Engineer: The target is Condensin complex subunit 1 C-terminal domain-containing protein, from Bilateria.

Target sequence: METWMDGVPLEGKESVCKAEVVPIFVQLLEDEDAEVRANAAGALMFTTITTQGKYAALHSGAIPKLLALVKDSHSKVRLNCIKALTTLSETPEGRKVLLPDVNLIQECLSDSNEAVSRAAAIAVQVIQWKP

Starting minibinder: FPFFEFRDPDTLRRLARRLIRFARRNKKSGFDEDVLDFLDEILDELEDSDEGDDEARETLRSIILFFYFFFDDDELEEFLEEVS

A model of the two together, with the target as the first chain:
């Protein structure tokens, strides 16, 4: 399993998980290199586990950029973006933003990549969750 | 995913700790020990924090989702049998 942190030294969990790096990862979602986009989405999934990371991503406009990538030509990009959208959907703000566009995630249920389709099924459940 | 129905932070916290322990034993999943240690630290910080139940739930559910994304169906089924 390739980690989304490959090529970056893990010198401390705090440096990977600090909310202050979240805007950088959001900008990298628009990189021309698919590996950079996939790694940025993976980093966002990880850094948005915490409440601070979630709201940093939401306030950086992560959801529209992640949504744009769920149809990316590279399956690793699609997969990691769906995972990141799912963690953001644990917040009321994230669910509110994503619910009107949940059809875009539902279209990924038929993705040719089985991991992507499985992640989309989980994402739909979380987006539609009524706490 | 049956865990998405859980709302109680104490139940979610216990489940998250059991998932981490299960992942450490189950070498098939290939989790990096540093990642598992990081998740344990998040749980410790939540235990010591004054965060409300809603914020704790969001974090705890995200830890559980992390494992749900990375386990294959056999690993998830084995875990579910362990906690039943």
């Amino acid at each position: 399993m390739e980690t989304w942190m490959d090529g970056v030294p893990l010198e401390g969990k705090e440096s990977v998980c600090k909310a202050e790096v979240v805007p950088i990862f959001v900008q990298l979602l628009e990189d021309e290199d698919a590996e950079v986009r996939a790694n940025a989405a993976g980093a966002l999934m990880f850094t948005t586990i915490t409440t601070q990371g979630k709201y940093a991503a939401l306030h950086s406009g992560a959801i529209p950029k992640l949504l744009a990538l769920v149809k990316d030509s590279h399956s690793k990009v699609r997969l990691n973006c769906i995972k990141a959208l799912t963690t953001l959907s644990e917040t009321p703000e994230g669910r509110k933003v994503l619910l009107p566009d949940v059809n875009l995630i539902q279209e990924c249920l038929s993705d040719s990549n089985e991991a992507v389709s499985r992640a989309a099924a989980i994402a739909v459940q979380v987006i539609q969750w009524k706490p | 995913f049956p865990f998405f129905e859980f709302r109680d932070p104490d139940t979610l916290r216990r489940l998250a700790r059991r998932l981490i322990r299960f992942a450490r034993r189950n070498k098939k999943s290939g989790f990096d020990e540093d990642v598992l240690d990081f998740l344990d630290e998040i749980l410790d910080e939540l235990e010591d924090s004054d965060e409300g139940d809603d914020e704790a739930r969001e974090t705890l559910r995200s830890i559980i989702l992390f494992f749900y994304f990375f386990f294959d169906d056999d690993e998830l089924e084995e875990f579910l049998e362990e906690v039943s």

Analyst: Every structure and binding effect here is computed; none is measured.

Engineer: In the first trial, does changing the binder's Ser29 to Tyr, Glu58 to Gln and Ser62 to Glu hurt binding?

Analyst: Yes, predicted binding falls sharply, and no reliable pose emerges. In the starting design, Ser62 on helix 3 rests against the target's Ile49 and hydrogen-bonds to its Lys54, while Glu58 lies against its Glu90 and Thr91. Loop residue Ser29 has no stable contact. Glutamate may crowd the serine's site, but the replacements can't be separated. The starting design remains the parent sequence.

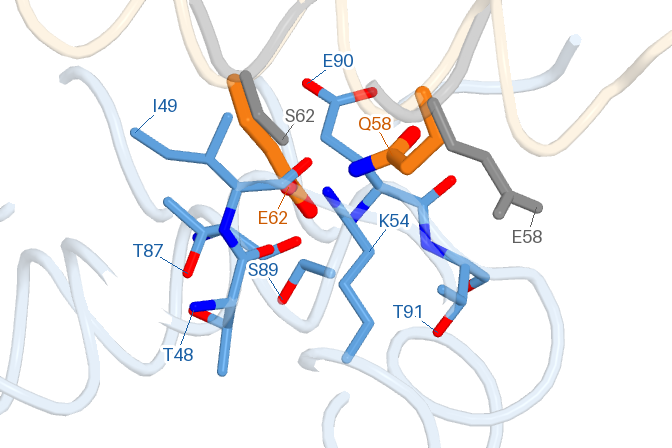
Ser62 to Glu and Glu58 to Gln overlaid on the parent's pose, with old side chains gray, new ones orange, and target residues, including Ile49, Lys54 and Glu90, blue. The close-ups each come from a single predicted structure, whose polar contacts are dashed; the text counts only contacts that most of the models share.

Engineer: Phe38 to Tyr, Glu51 to Tyr and Arg61 to Glu: good idea or bad?

Analyst: Bad; predicted binding drops steeply. Binder Arg61 forms a salt bridge with the target's Glu90 and lies against its Trp129. Glutamate puts like charges together instead, a plausible cause. Tyr38 keeps the target's Cys17 but loses its Phe46, Tyr51 only grazes the surface, and the binder's Phe4 and Arg7 also lose contacts.

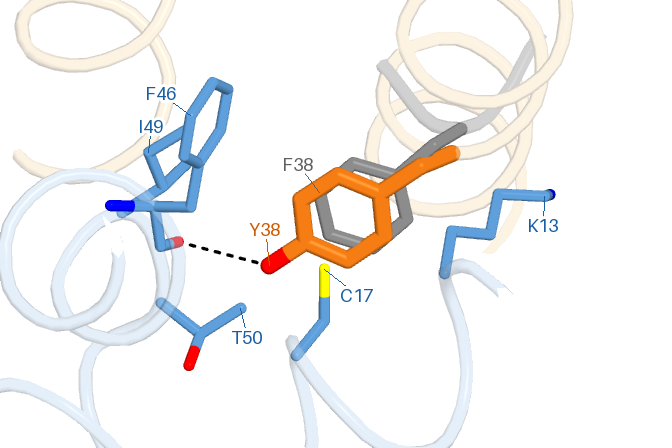
Phe38 to Tyr, beside target Cys17 and Phe46.

Engineer: Arg7 to Ala, Arg61 to Leu and Ser62 to Asp would impair recognition. True?

Analyst: True, severely, in the prediction, which finds no dependable pose. Both binder arginines normally lean on the target's Trp129, and Arg7 also hydrogen-bonds to its Lys130 backbone. Removing them, along with the bridge to target Glu90, could loosen that side, though Ser62 changes too.

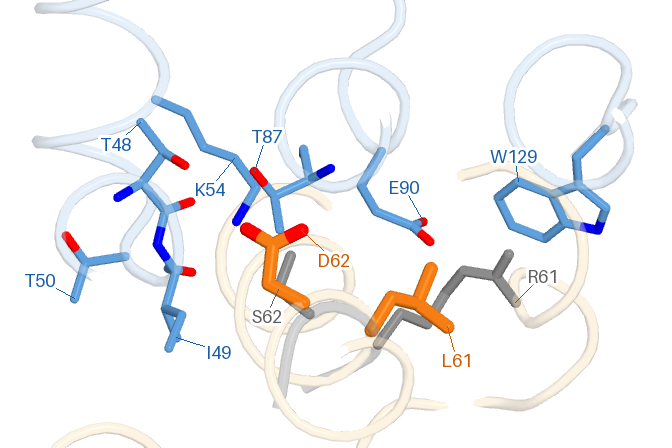
Ser62 to Asp and Arg61 to Leu overlaid on the parent's pose, near target Lys54, Glu90 and Trp129.

Engineer: Do Glu58 to Lys, Thr59 to Asn and Ser62 to Arg weaken binding?

Analyst: Yes, predicted binding is far weaker, again without a trustworthy pose. The parent's Thr59 touches target Ile49 and hydrogen-bonds to target Thr51. Arg62 would bring bulk and positive charge toward the target's Lys54. Since acidic residues there fare badly too, fit may matter more than charge.

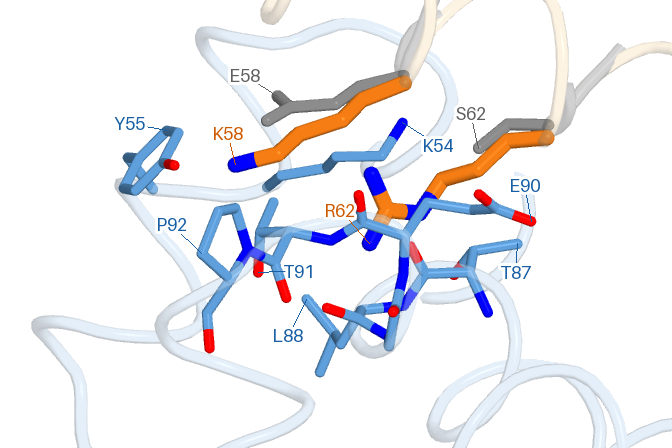
Ser62 to Arg and Glu58 to Lys overlaid on the parent's pose, near target Lys54, Glu90 and Thr91.

Engineer: What about Phe38 to Val, Asp53 to Glu and Ala56 to Arg?

Analyst: Predicted affinity rises. Val38, on helix 2, gives up the target's Cys17 but keeps its Phe46. Binder Leu39 now reaches that ring too, Ile63 meets target Ile49, and binder Glu51 hydrogen-bonds to target Thr51. The smaller side chain may let the helices settle, although positions 53 and 56, which have no lasting target contact, could contribute. This becomes the parent sequence.

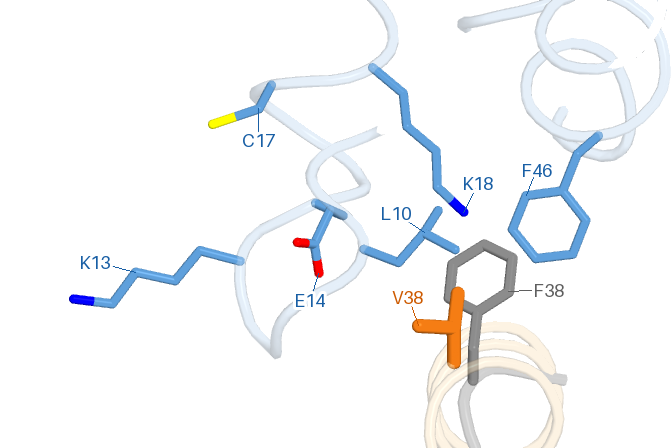
Phe38 to Val, beside target Cys17 and Phe46.

Engineer: Glu5 to Gln, Asp34 to Ser and Glu55 to Asp would impair recognition. True?

Analyst: Not true; predicted recognition stays steady. Gln5 and Ser34 just brush the target's Trp129 and Leu10, respectively, and Asp55 sits more firmly against its Thr51. These look like minor adjustments at the rim, and the parent stays.

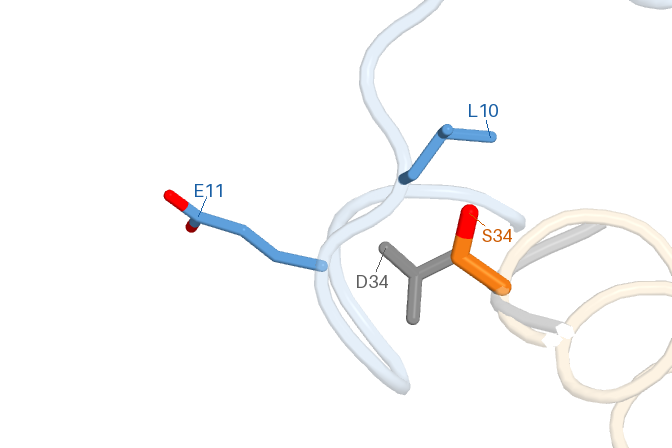
Asp34 to Ser, near target Leu10 and Glu11.

Engineer: Do Glu5 to Phe, Glu45 to Asp and Phe71 to Val hurt binding?

Analyst: Yes, predicted binding weakens. Phe5 gains the target's Val126 and Trp129, and Val71 makes a backbone hydrogen bond to its Arg118, while Asp45 loses a faint contact. But binder Phe4 leaves target Gln125, and Arg7 releases target Trp129 and Lys130. The new ring may displace the loop's existing grip.

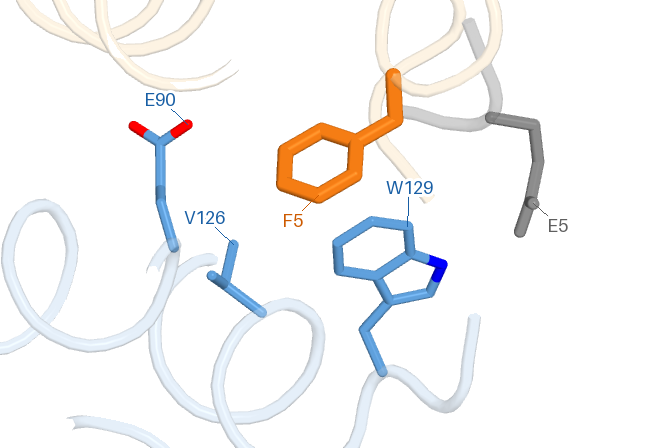
Glu5 to Phe, beside target Val126 and Trp129.

Engineer: Phe31 to Leu, Thr59 to Val and Ser62 to Ala: good or bad for binding?

Analyst: Bad; predicted binding collapses, with no convincing pose. Loop position 31 has no regular target contact in the parent. The other replacements remove hydroxyls beside the target's Ile49, including the one bonded to its Lys54. Alanine is small, so crowding alone can't explain the position 62 results; that hydrogen bond may matter.

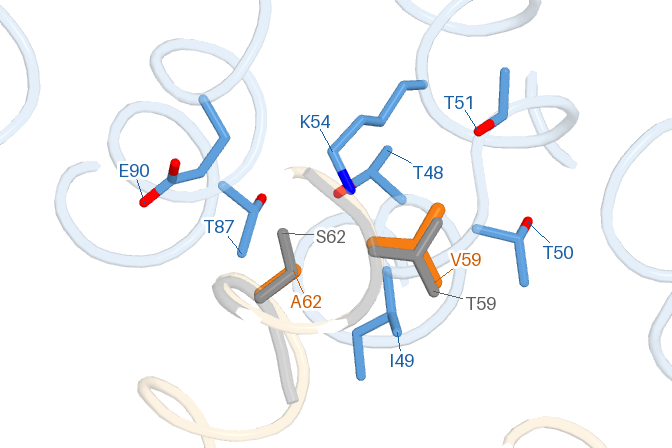
Thr59 to Val and Ser62 to Ala overlaid on the parent's pose, near target Ile49 and Lys54.

Engineer: Phe31 to Met, Ser62 to Ile and Phe70 to His would impair recognition. True?

Analyst: True; the predicted loss is large and the pose unresolved. The parent's Phe70 only skims target Lys83. Ser62 is again the likelier suspect, since branched, nonpolar isoleucine can't hydrogen-bond to target Lys54 through its side chain.

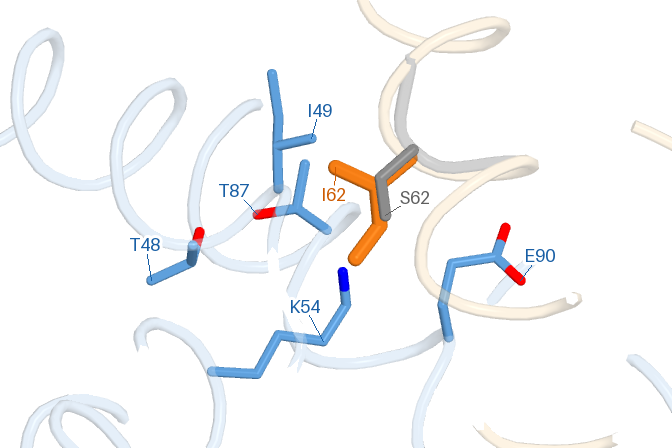
Ser62 to Ile overlaid on the parent's pose, near target Ile49 and Lys54.

Engineer: Do Glu55 to Asp, Glu58 to Ala and Phe70 to Glu hurt binding?

Analyst: No, they are predicted to help. Glu70 turns a glancing contact into a salt bridge with the target's Lys83, despite nearing its Glu2. Ala58 loses target Thr91 but still touches target Glu90, now without a competing negative charge. Asp55 settles against target Thr51, as it does in an earlier neutral trial. Better charge matching plausibly outweighs binder Ile63 and Phe66 losing target Ile49. All three replacements enter the parent sequence.

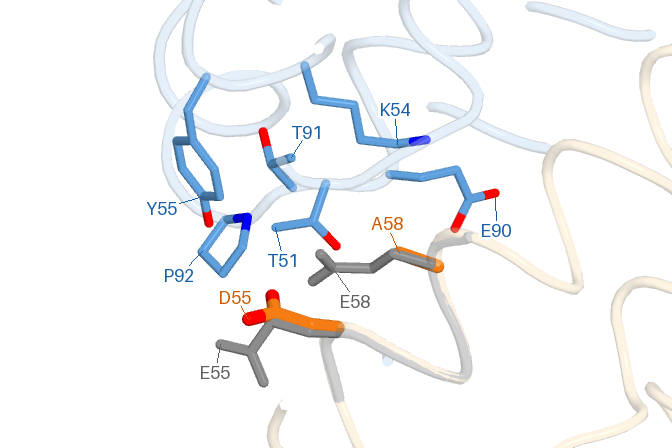
Glu58 to Ala and Glu55 to Asp, near target Thr51, Glu90 and Thr91.

Engineer: Phe4 to Ala, Thr59 to Asp and Tyr68 to Glu: good idea or bad?

Analyst: Bad; predicted binding drops. Asp59 trades the target's Ile49 for hydrogen bonds to its Thr51 and a salt bridge with its Lys54. Ala4 loses a backbone bond to target Trp129, while Glu68 retains target Arg118 and Ile122. Losing two aromatic rings may cost more than the polar gains repay, but the contacts don't settle it.

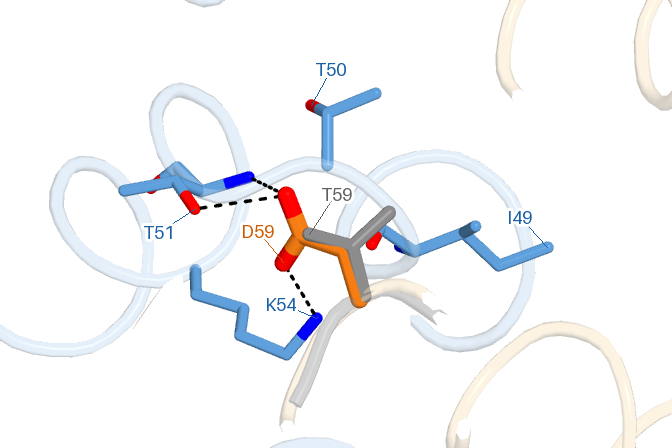
Thr59 to Asp, near target Ile49, Thr51 and Lys54.

Engineer: Glu5 to Gln, Leu65 to Ile and Phe71 to Leu would impair recognition. True?

Analyst: Not true; modelled recognition holds. Ile65 keeps the target's Glu90 and Val126 but loses its Thr86. Leu71 adds a backbone bond to target Arg118, Gln5 makes no steady contact, and binder Phe1 takes over from Tyr68 against target Ile122. The exchanges seem to balance, and the parent is retained.

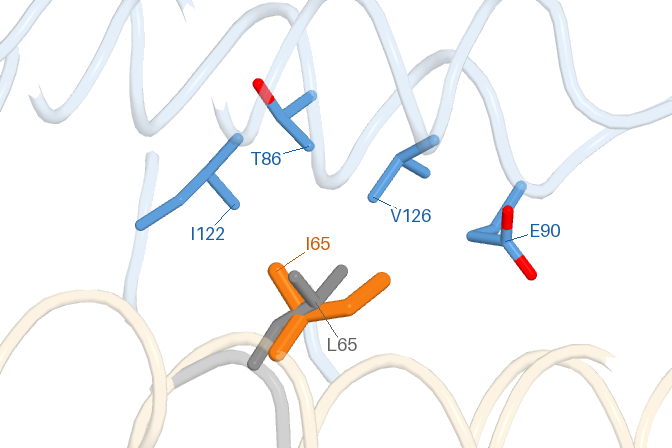
Leu65 to Ile, among target Thr86, Glu90 and Val126.

Engineer: Does Leu65 to Ile hurt alongside Val38 to Ala and Glu41 to Asp?

Analyst: No, predicted binding is essentially unchanged. Ile65 again loses target Thr86, Ala38 still reaches target Phe46, and Asp41 drops only a faint touch on target Glu14. Position 38 apparently needs little bulk.

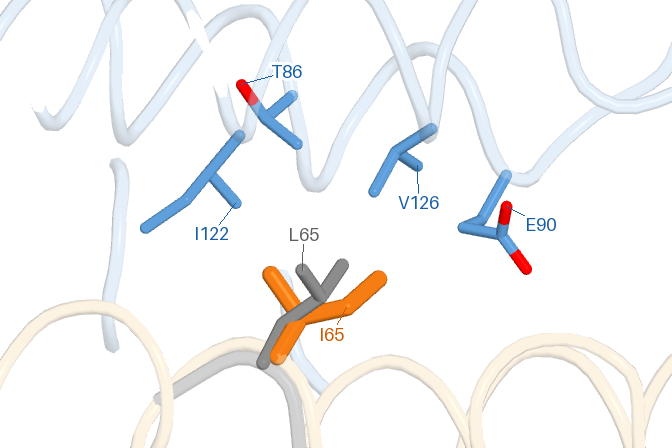
Leu65 to Ile, near target Thr86, Ile122 and Val126.

Engineer: And Glu5 to Gln with Val38 to Ala and Glu41 to Asp: good or bad?

Analyst: Neither; expected binding holds steady. Positions 38 and 41 behave as before. Gln5 lies against target Trp129 and binder Thr59 hydrogen-bonds to target Thr51, perhaps offsetting Arg7's lost bond to target Lys130.

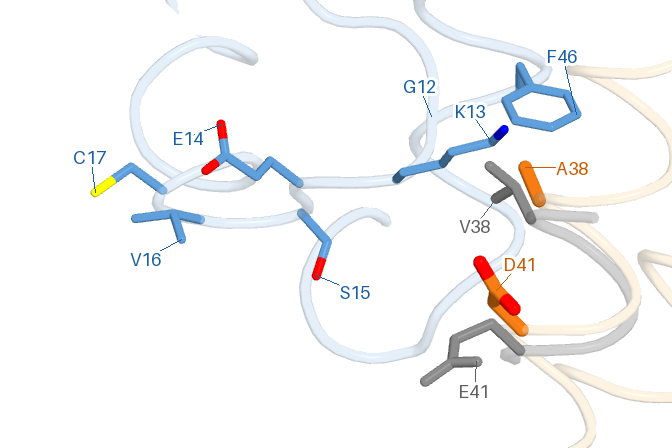
Val38 to Ala and Glu41 to Asp, near target Glu14 and Phe46.

Engineer: Glu41 to Leu, Leu65 to Asp and Leu76 to Val would impair recognition. True?

Analyst: Not true; predicted recognition is about the same. Asp65 abandons leucine's packing and puts a like charge near target Glu90, while positions 41 and 76 stay marginal. Gains elsewhere may compensate, including a salt bridge from binder Asp32 to target Lys13 and a hydrogen bond from binder Asp55 to target Tyr55.

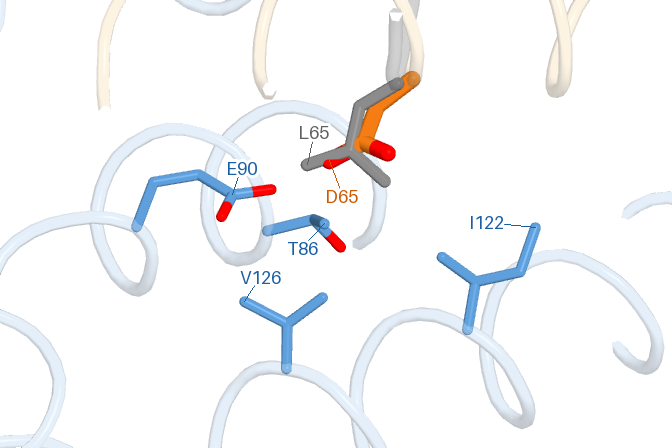
Leu65 to Asp, near target Thr86, Glu90 and Val126.

Engineer: Do Ile42 to Thr, Glu51 to Leu and Arg61 to Trp hurt binding?

Analyst: Yes, predicted binding declines. Trp61 still covers the target's Glu90 and Trp129 but can't form the salt bridge, a loss shared by every replacement tried there. Thr42 mostly withdraws from target Thr50, Leu51 loses the hydrogen bond to target Thr51, and binder Arg7 lets go as well, so the cause may be shared.

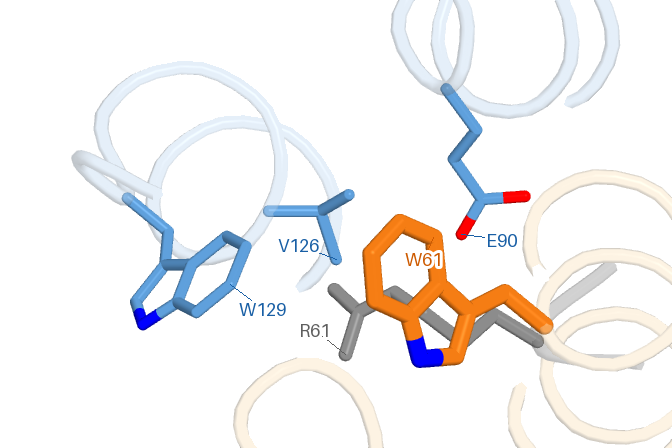
Arg61 to Trp, beside target Glu90 and Trp129.

Engineer: Val35 to Ala, Leu65 to Met and Phe66 to Arg: good idea or bad?

Analyst: Bad; computed affinity falls. Arg66 still lies on the target's Met45 and Phe46, but brings a charge onto that nonpolar patch, close to its positive Lys83. Ala35 loses target Met5 and nearly loses Phe46, Met65 shifts to target Ile122, and binder Asp73 loses its bridge to target Arg118. Given position 65's tolerance, I suspect positions 35 and 66.

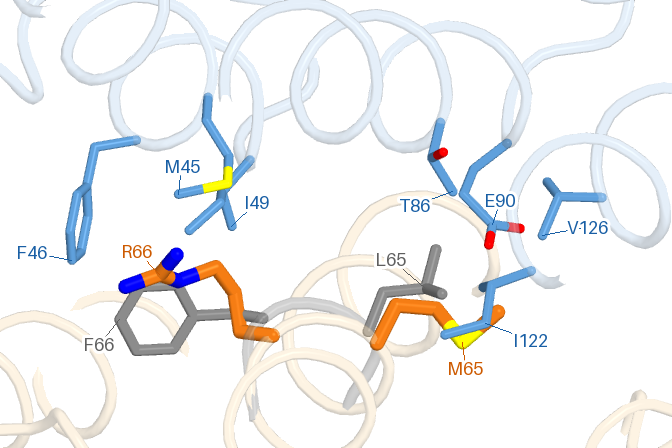
Phe66 to Arg and Leu65 to Met, near target Met45, Phe46 and Ile122.

Engineer: Val38 to Ala, Glu45 to Ala and Leu65 to Asn would impair recognition. True?

Analyst: Not true; the prediction shows little change. Asn65 swaps leucine's packing for a hydrogen bond to target Glu90, apparently a fair exchange. Ala38 keeps target Phe46, and binder position 45 stays out of contact.

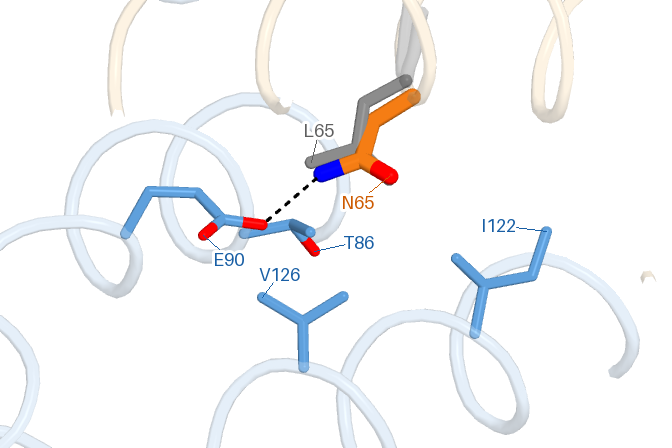
Leu65 to Asn, near target Thr86 and Glu90.

Engineer: Do Glu41 to Lys, Ser62 to Phe and Phe66 to Val hurt binding?

Analyst: Yes, predicted binding is much weaker. Phe62 touches the target's Met45, Ile49 and Thr87 but forfeits the hydrogen bond to its Lys54. Val66 and binder Leu39 both lose target Phe46, and Lys41 has no stable contact. The bulky ring may wedge the surfaces apart while valine underfills the neighbouring site.

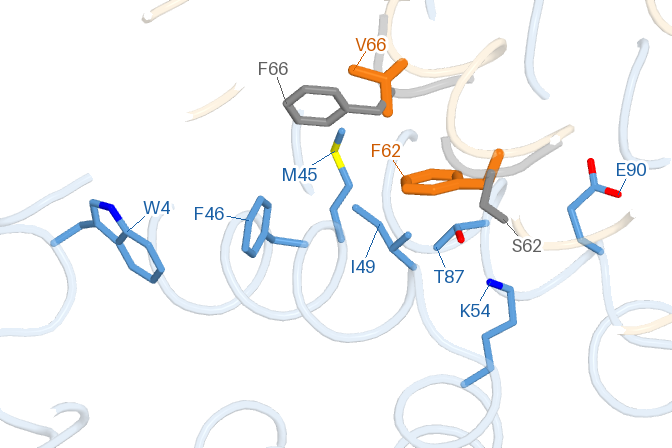
Ser62 to Phe and Phe66 to Val, near target Met45, Phe46, Ile49 and Lys54.

Engineer: Which design comes out best?

Analyst: The current parent sequence, with a confidently modelled interface and better predicted binding than the start. It carries Phe38 to Val, Asp53 to Glu, Glu55 to Asp, Ala56 to Arg, Glu58 to Ala and Phe70 to Glu.

Final sequence: FPFFEFRDPDTLRRLARRLIRFARRNKKSGFDEDVLDVLDEILDELEDSDEGEDDRRATLRSIILFFYFEFDDDELEEFLEEVS

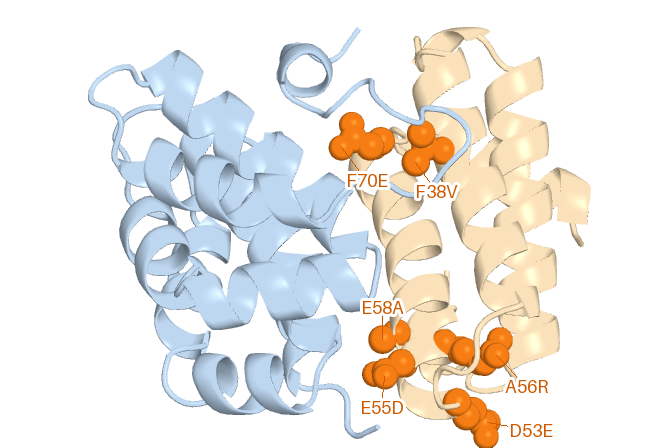
The whole final complex, with the target pale blue, the binder pale orange and side chains that differ from the start as orange spheres.

Engineer: So what does this target want from a binder?

Analyst: The predictions favor a helix 3 that combines nonpolar packing with well-placed polar groups, though every trial combines replacements, so individual roles are inferred. Ser62 looks most sensitive: a small hydroxyl-bearing residue beside the target's Ile49 and Lys54. Binder Phe66 covers target Met45 and Phe46, and the untested Phe69 spans target Met45, Thr86 and Ile122. Binder Arg61, Glu70 and Asp73 pair with target Glu90, Lys83 and Arg118, respectively, and a small neutral residue suits position 58.

On helix 2, they favor nonpolar Val35, Leu39 and Ile42 along the target's Phe46 and Thr50, with valine or alanine at 38. The binder's Phe4 and Arg7 hold the region around target Trp129. Positions 41 and 65 are comparatively forgiving.

The predictions argue against replacing Ser62, removing Arg61's charge, shrinking or charging Phe66, and adding bulk that displaces existing contacts.